Antibody Fv substitutions against quinol monooxygenase YgiN

Target, quinol monooxygenase YgiN from Granulicella: MAFFGGGEKVQVVAEIHARTGCKEAVRAMLTALVVPSRKENGCKQYHLHEDTKNPGSFDTCEEWASEALLEEHLGRAKQTLEQAEPLLDGDLKLVVLKLLV

Starting Fv, numbered sequentially along each chain: VH: EVQLQESGPSLVKPSQTLSLTCSVTGDPNSRYKESWIRKFPGNKLEYMGYIIGRDSTDYHPSLKSRISITRDTSKNQYYLQLNSVTTEDTATYYCASGSLRVWGAGTTVTVSS VL: DIVLTQSPATLSVTPGDSVSLSCRASQSINDNLHWYQQKSHESPRLLIKYASELMSGIPSRFSGSGSGTDFTLSINSVETEDFGMYFCQQKLGPLYTFGGGTKLEIK

Predicted complex (target, then binder):
């Protein structure tokens, strides 16, 4: 029997690393995403963190109602992420997780 | 470390659709953006376009009418589709990470009758 | 569209020579320029990021300089493994562009 499970909730950790000298600009751009992202359909949690031992290294901890809604979010964030790209050291890393406990 | 590998046909006839697959291994959960690049005979590189998320794309203006880049997150794969190919589409095709730090090995496609 | 013009198209040298490769952008891109090496039958390899930042594992005989519109890749004392294609790439816009390449070949 095929199941319409809908999208199961997904948890996301994104890792973002600013170039040397760019951490303030990157922090500002990522911070500006937080409130709009929390207002999006399917956003259950959206938090931005900075590594206490490595300033300029950031993580998000996010929860989305489904993977499809996460993917819609990534589309809406595209322009901001493109503007940040010259300021980043390496690729943005995004890990999609399933909550176990 | 992330690894990328292209696969697909090495020969396509003119007017057909070229379809390639990029398989991601090593760290398959780690990428939100993937790019396609091709190298023509004569060593000219062209950035073809990219995808972010499910369907947020941007394409080289000369290709926009006939290119499609898609992905399947459950398979950790990205796809390139180029419609209505001509012999001028003969090239080596690469997928790459969004920063172009990591490239696949490349796959050579010849468009010929 | 940001056009990158590389010169010369071909540079023929003897191992031990020191060389410079030029990349000129059609508009200022600040330091948003990368340099790649591609040897025969290999994928491009990132040598230098952001005009002057040497990638880990790349020999110190490679260096990059420039900002704005004029960029240079320098190789001090070329070795036999250095022959191949060199491309510059702008990273300012979301649709990247590449220079036409410089072929470094043995004289």
């Amino acid at each position: 029997m095929a199941f319409f499970g809908g999208g199961e909730k997904v948890q996301v950790v994104a890792e973002i690393h600013a170039r040397t000298g760019c951490k303030e600009a990157v922090r500002a751009m990522l911070t500006a995403l937080v409130v709009p992202s929390r207002k999006e359909n399917g956003c259950k949690q959206y938090h931005l963190h900075e590594d206490t031992k490595n300033p300029g290294s950031f993580d998000t901890c996010e929860e989305w109602a489904s993977e499809a809604l996460l993917e819609e979010h990534l589309g809406r964030a595209k322009q901001t992420l493109e503007q940040a790209e010259p300021l980043l050291d390496g690729d943005l890393k995004l890990v999609v997780l399933k909550l176990l406990v | 470390e992330v690894q990328l590998q292209e696969s697909g046909p090495s020969l396509v006839k003119p007017s057909q659709t070229l379809s390639l697959t990029c398989s991601v291994t090593g760290d398959p959960n780690s990428r939100y953006k993937e790019s396609w690049i091709r190298k023509f005979p004569g060593n000219k590189l062209e950035y073809m376009g990219y995808i972010i998320g499910r369907d947020s794309t941007d394409y080289h203006p000369s290709l926009k009418s006939r290119i499609s880049i898609t992905r399947d997150t459950s398979k950790n794969q990205y796809y390139l589709q180029l419609n209505s190919v001509t012999t001028e589409d003969t090239a080596t095709y690469y997928c790459a990470s969004g920063s172009l730090r990591v490239w696949g090995a490349g796959t050579t496609v010849t468009v010929s009758s | 569209d940001i056009v990158l013009t590389q010169s010369p198209a071909t540079l023929s040298v003897t191992p031990g020579d020191s060389v410079s490769l030029s990349c000129r952008a059609s508009q200022s891109i600040n330091d948003n320029l990368h340099w790649y090496q591609q040897k025969s039958h290999e994928s491009p390899r990132l040598l230098i990021k952001y005009a002057s930042e040497l990638m880990s594992g790349i020999p110190s005989r490679f260096s990059g300089s420039g900002s704005g519109t004029d960029f240079t890749l320098s190789i001090n004392s070329v070795e036999t493994e250095d022959f191949g294609m060199y491309f510059c790439q702008q990273k300012l816009g979301p649709l990247y562009t590449f220079g036409g390449g410089t072929k470094l070949e043995i004289k």

None of these binders has been made or assayed, so every structure and binding effect here is a prediction.

Design 1. Light L92N replaces a CDR-L3 leucine that only grazes target Pro86. Incorporating it is predicted to leave affinity about level with the incumbent, the best design so far and at this point the starting Fv. Asn92 makes no steady target contact, and the leucine probably has little to give up. The substitution is not kept.

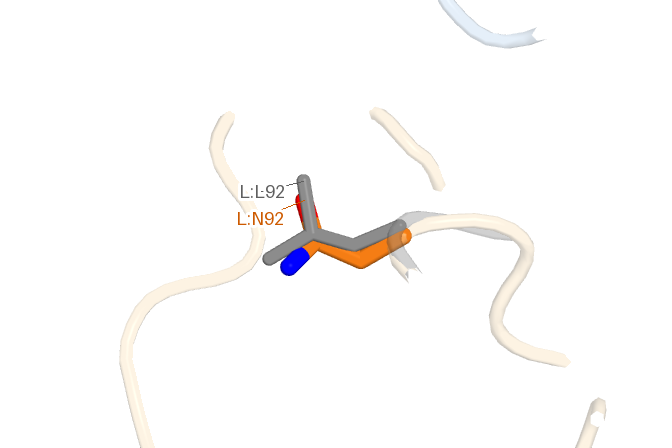
Light L92N, with no target residue close enough to draw; close-ups show the old side chain in gray, the new one in orange and any target residues in blue. Only one of the repeated predictions is pictured each time, with dashes for its possible hydrogen bonds; the discussion ignores those that don't recur across predictions.

Design 2. Heavy R31S shortens a CDR-H1 arginine that brushes target Leu94. It may leave the binder about as potent as the incumbent, according to the prediction. Ser31 has no lasting contact with the target, which suggests that this side chain contributes little in the present pose. Arg31 stays.

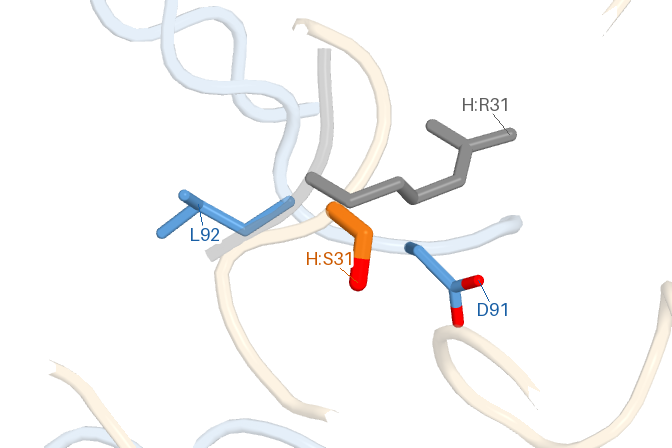
Heavy R31S, shown with target Asp91 and Leu92.

Design 3. The binder is altered by heavy R101K, at a CDR-H3 position with no steady target contact. Its predicted grip stays much as it was. Lys101 also fails to engage the target and retains the positive charge, so the interface presumably sees little difference. The incumbent stands.

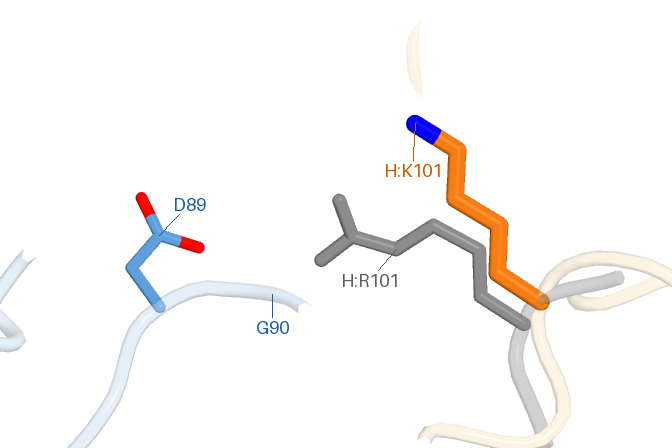
Heavy R101K, shown with target Asp89 and Gly90.

Design 4. Light Y50Q removes a CDR-L2 tyrosine that lies against target Arg19 and hydrogen-bonds to the backbone of target Leu88. Set against the incumbent, the variant is predicted to bind more weakly. Gln50 still touches Arg19, but the Leu88 bond is gone, and light Glu53 sits near the like-charged target Asp89. A flexible amide is probably a poor stand-in for a rigid ring that holds a hydroxyl in place. Light Tyr50 stays.

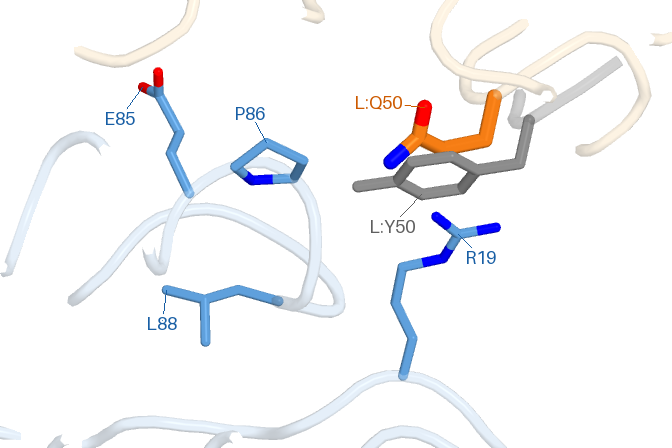
Light Y50Q, shown with target Arg19, Glu85, Pro86 and Leu88.

Design 5. Heavy S99G trims a CDR-H3 serine that hydrogen-bonds to target Asp91 through both side chain and backbone. With this substitution, the modelled association seems to hold. Gly99 retains the backbone bond, and heavy Arg101 forms a salt bridge with Asp91, perhaps making up for the missing hydroxyl. The incumbent is unchanged.

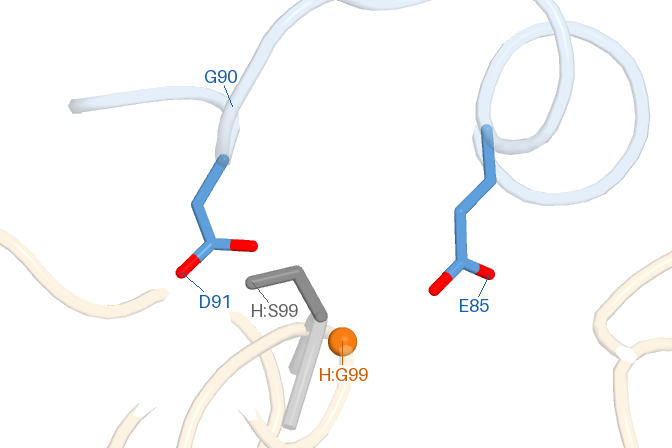
Heavy S99G, shown with target Glu85, Gly90 and Asp91.

Design 6. Heavy G98K adds a long, basic side chain to CDR-H3, where glycine skims target Glu85 and Asp91. Incorporating it is predicted to boost affinity. Lys98 hydrogen-bonds to Asp91 through its backbone, and CDR-H1 settles differently. Heavy Arg31 now rests on target Leu94 and pairs with it backbone to backbone, while heavy Tyr32 moves from target Leu81 and Leu92 to Asp91. Lys98 shows no salt bridge, so the benefit may come from a better-seated pose, possibly helped by positive charge near an acidic loop. This design becomes the incumbent.

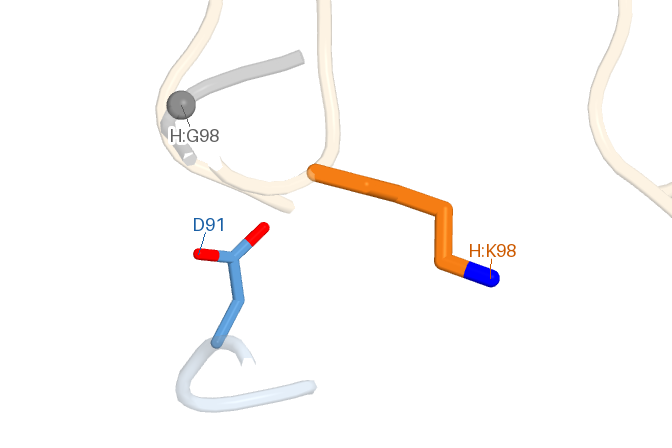
Heavy G98K, shown with target Asp91 and with the old binder laid onto the new pose.

Design 7. Heavy Y32Q replaces the CDR-H1 ring that rests against target Asp91 and Lys93. It may render the binder far less potent than the incumbent, by the computed comparison. Gln32 only skims target Leu92, Lys93 and Leu94, and heavy Ser30 loses its hold on Lys93. New hydrogen bonds elsewhere apparently cannot replace a broad ring lying where the target's loop runs into a strand. Tyr32 stays.

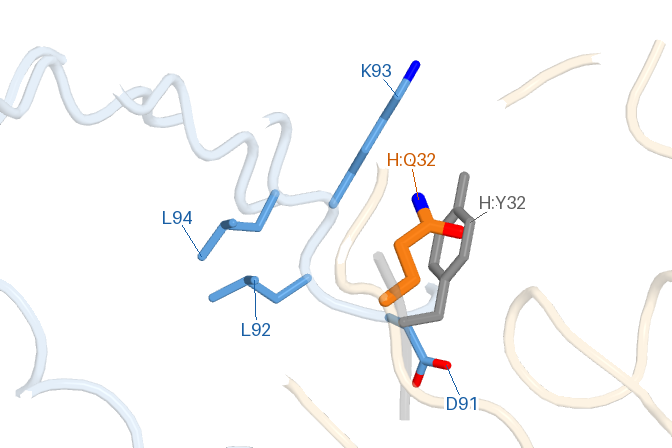
Heavy Y32Q, shown with target Asp91, Leu92, Lys93 and Leu94.

Design 8. The binder is altered by heavy Y50H, at a CDR-H2 tyrosine that leans on target Lys78 and hydrogen-bonds to target Glu82, both in a helix. Its grip is thereby predicted to loosen. His50 scarcely reaches Glu82, and light Pro94 and Tyr96 lose their packing against the target. The smaller ring is probably too short to make the tyrosine's hydrogen bond. The substitution is dropped.

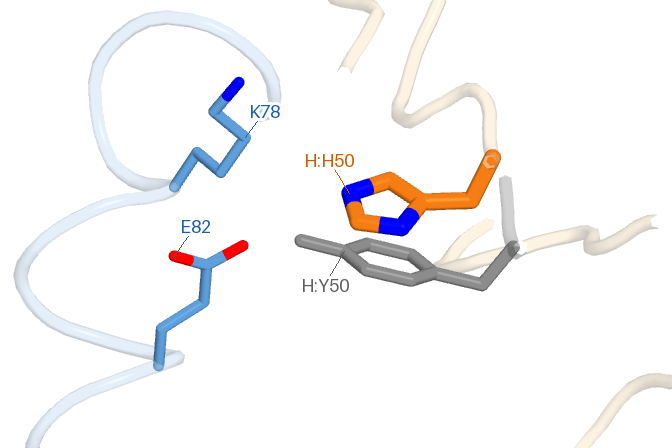
Heavy Y50H, shown with target Lys78 and Glu82.

Design 9. Light Y50L puts an aliphatic side chain in place of the tyrosine that contacts target Arg19 and the Leu88 backbone. Compared with the incumbent, this variant is expected to bind much more weakly. Leu50 touches Arg19 but has no group to bond with Leu88. Since glutamine loses the same bond, contact with Arg19 alone appears insufficient, and the aromatic face may also suit the arginine better. The tyrosine is retained.

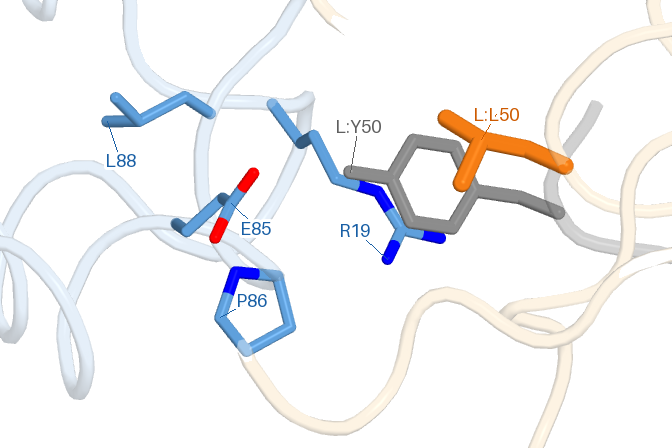
Light Y50L, shown with target Arg19, Glu85, Pro86 and Leu88.

Design 10. Heavy G53R introduces a large side chain at a CDR-H2 glycine in glancing contact with target Glu71 and Leu74. With it, the predicted association seems to deteriorate sharply. The complex cannot be modelled with confidence, so the new contacts are unknown. Arginine may lack room beside the helix, or the binder loop may need glycine's backbone freedom. Gly53 stays.

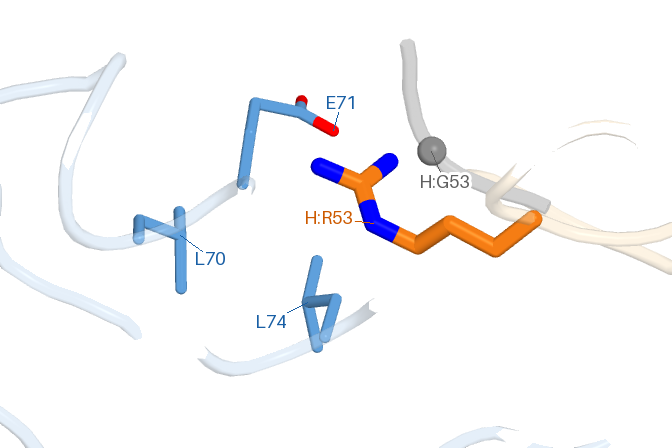
Heavy G53R, shown with target Leu70, Glu71 and Leu74.

Design 11. Heavy Y32A cuts the tyrosine lying on target Asp91 and Lys93 back to a methyl group. Incorporating it is predicted to reduce affinity greatly. No reliable pose emerges, which leaves the structural cause uncertain. Together with the glutamine result, this suggests that the ring helps anchor CDR-H1. The incumbent stands.

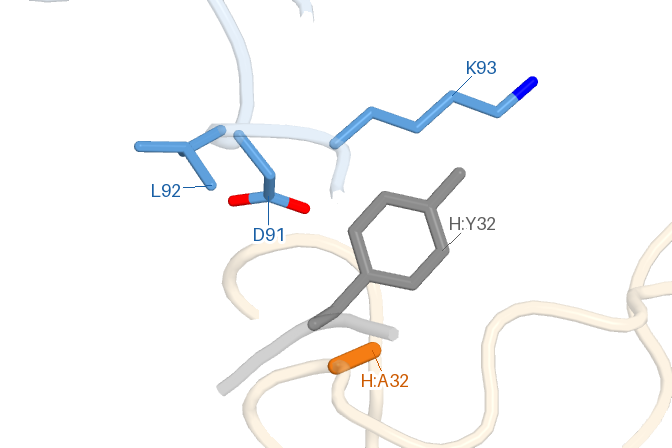
Heavy Y32A, shown with target Asp91, Leu92 and Lys93.

Design 12. Heavy N29W replaces a CDR-H1 asparagine that hydrogen-bonds to the backbone of target Val96, in a strand. The prediction is that it may leave the binder far less potent than the incumbent. Trp29 lies against target Leu94 instead, while heavy Arg31 loses its backbone pairing with Leu94 and its salt bridge to target Glu71. The bulky indole probably displaces CDR-H1 from the strand. Asn29 stays.

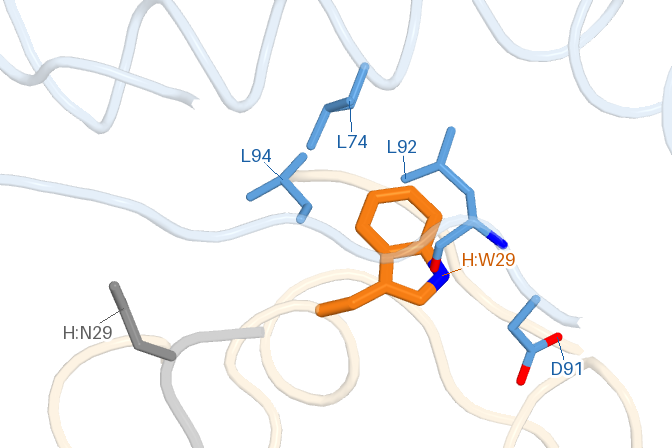
Heavy N29W, shown with target Leu74, Asp91, Leu92 and Leu94 and with the old binder laid onto the new pose.

Design 13. The binder is altered by heavy Y50W, which enlarges the ring that meets target Lys78 and hydrogen-bonds to Glu82. Its modelled grip is thereby loosened. Trp50 presses against both residues but makes no hydrogen bond to Glu82. Histidine also lacks that bond, so the placement of the tyrosine hydroxyl likely matters more than aromatic surface alone. Heavy Tyr50 stays.

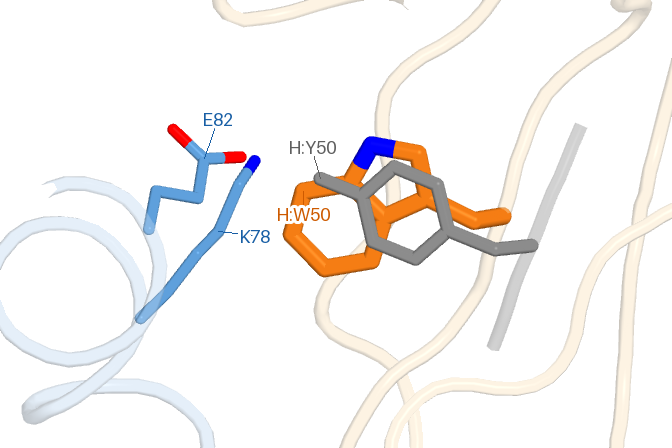
Heavy Y50W, shown with target Lys78 and Glu82.

Design 14. Heavy T57K changes a CDR-H2 threonine that grazes target Lys78. Against the incumbent, the variant is predicted to bind more tightly. Lys57 likewise only grazes Lys78, and heavy Tyr50 no longer leans on that residue, so the contacts do not explain the gain. Longer-range attraction to the glutamate-rich helix is one possibility. This design becomes the incumbent, carrying heavy G98K and T57K.

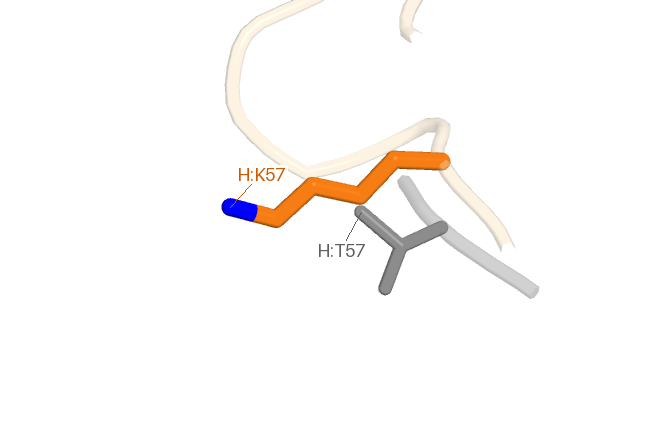
Heavy T57K, with no target residue close enough to draw.

Design 15. Heavy S56Y enlarges a CDR-H2 serine that just reaches target Leu74 and Lys78. With it, the modelled association seems to improve. Tyr56 lies along the helix against Leu74, Lys78, Leu81 and Glu82, although heavy Arg31 loses contact with target Val96. The ring probably covers the leucines and the aliphatic stems of the charged residues, a surface serine is too small to bury. The substitution joins the incumbent.

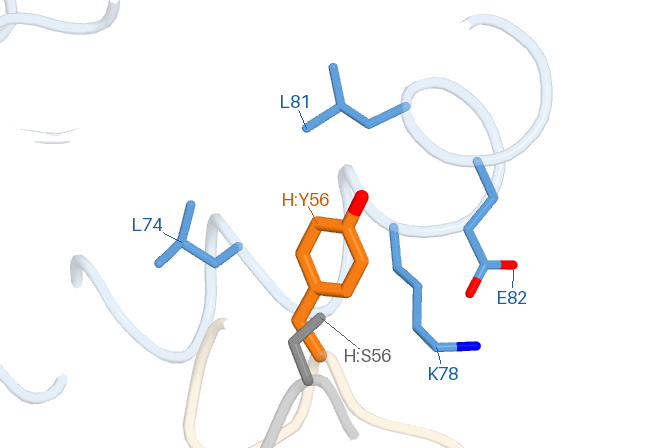
Heavy S56Y, shown with target Leu74, Lys78, Leu81 and Glu82.

Design 16. Heavy Y56I exchanges that tyrosine, spanning target Leu74, Lys78, Leu81 and Glu82, for a branched aliphatic residue. Incorporating it is expected to reduce affinity substantially. Ile56 keeps Leu74 and Lys78 but misses Leu81 and Glu82, and heavy Lys33 stops packing against target Glu85. As with serine, reach seems to be lacking, and hydrophobicity alone does not make up for it. Tyr56 stays.

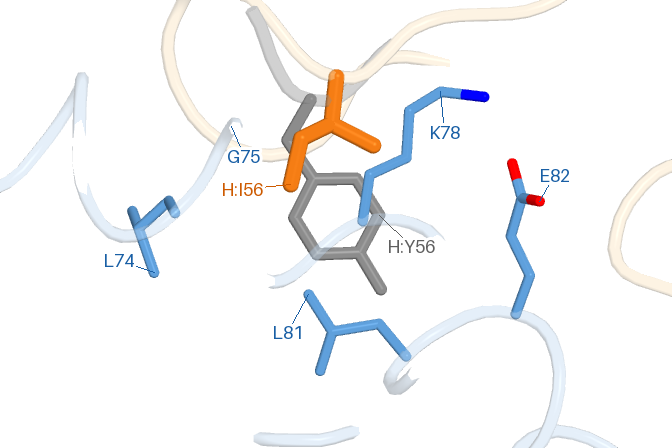
Heavy Y56I, shown with target Leu74, Gly75, Lys78, Leu81 and Glu82.

Design 17. Heavy D55E adds a methylene to a CDR-H2 aspartate lightly touching target Glu71, Gly75 and Lys78. It may render the binder far less potent than the incumbent, as modelled. Glu55 brushes only Glu71, heavy Tyr56 loses target Leu74, and heavy Lys98 loses its bond to target Asp91. The small local change does not readily explain so large a drop. The longer acid may unsettle the binder loop or be repelled by Glu71. Asp55 stays.

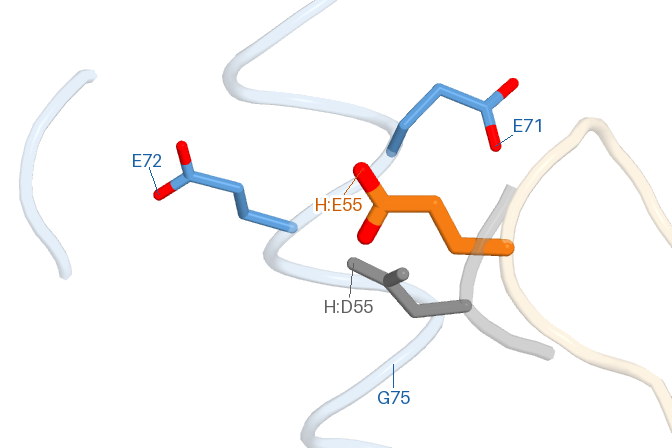
Heavy D55E, shown with target Glu71, Glu72 and Gly75.

Design 18. The binder is altered by heavy R31I, where arginine now forms a salt bridge with target Glu71, rests on target Leu94 and pairs with its backbone. Its predicted grip is thereby greatly loosened. Ile31 preserves the Leu94 contacts but cannot form the salt bridge, which is the likely cost. Serine was tolerated in design 2, but in that earlier pose the arginine had no such bridge to lose. Arg31 stays.

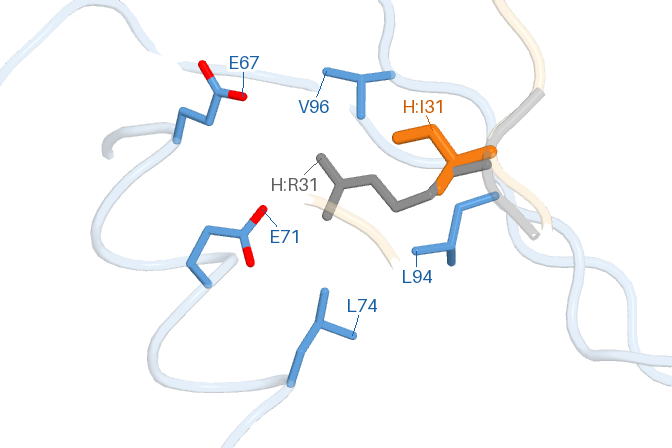
Heavy R31I, shown with target Glu67, Glu71, Leu74, Leu94 and Val96.

The best overall is design 15, which carries heavy S56Y, T57K and G98K. Its interface is modelled with confidence, and it is predicted to bind far better than the starting Fv.

Final sequence: VH: EVQLQESGPSLVKPSQTLSLTCSVTGDPNSRYKESWIRKFPGNKLEYMGYIIGRDYKDYHPSLKSRISITRDTSKNQYYLQLNSVTTEDTATYYCASKSLRVWGAGTTVTVSS VL: DIVLTQSPATLSVTPGDSVSLSCRASQSINDNLHWYQQKSHESPRLLIKYASELMSGIPSRFSGSGSGTDFTLSINSVETEDFGMYFCQQKLGPLYTFGGGTKLEIK

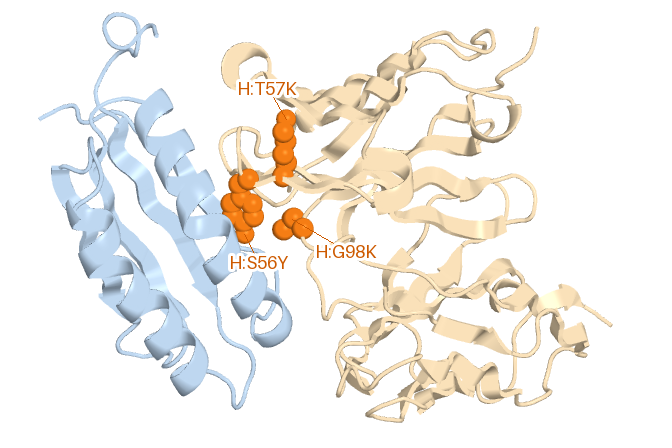
The whole final complex, with the target in pale blue, the binder in pale orange and the side chains that differ from the start as orange spheres.

Along the target's helical face, the predictions favor a long aromatic side chain at heavy 56 to span Leu74 through Glu82, and a tyrosine at heavy 50 to hydrogen-bond to Glu82. They also favor arginine at heavy 31 to pair with target Glu71. Along the target's strand, they favor a small polar asparagine at heavy 29 for the Val96 backbone and a tyrosine at heavy 32 against Lys93. At light 50, tyrosine is preferred for combining contact with target Arg19 and a bond to the Leu88 backbone.

Lysine is favored at heavy 57 and 98, though neither shows a salt bridge and the reasons remain tentative. Heavy Lys33, light Asp31 and light Lys49 form modelled salt bridges with target Glu85, Arg19 and Asp89, respectively, but their importance is untested. Light 92 and heavy 99 and 101 tolerate the substitutions tried in the starting Fv.

The predictions argue against bulk at heavy 29 or 53, a longer acid at heavy 55, and any of the tried replacements for the interface tyrosines. Above all, they disfavor giving up a well-placed hydrogen bond or salt bridge for hydrophobic contact alone.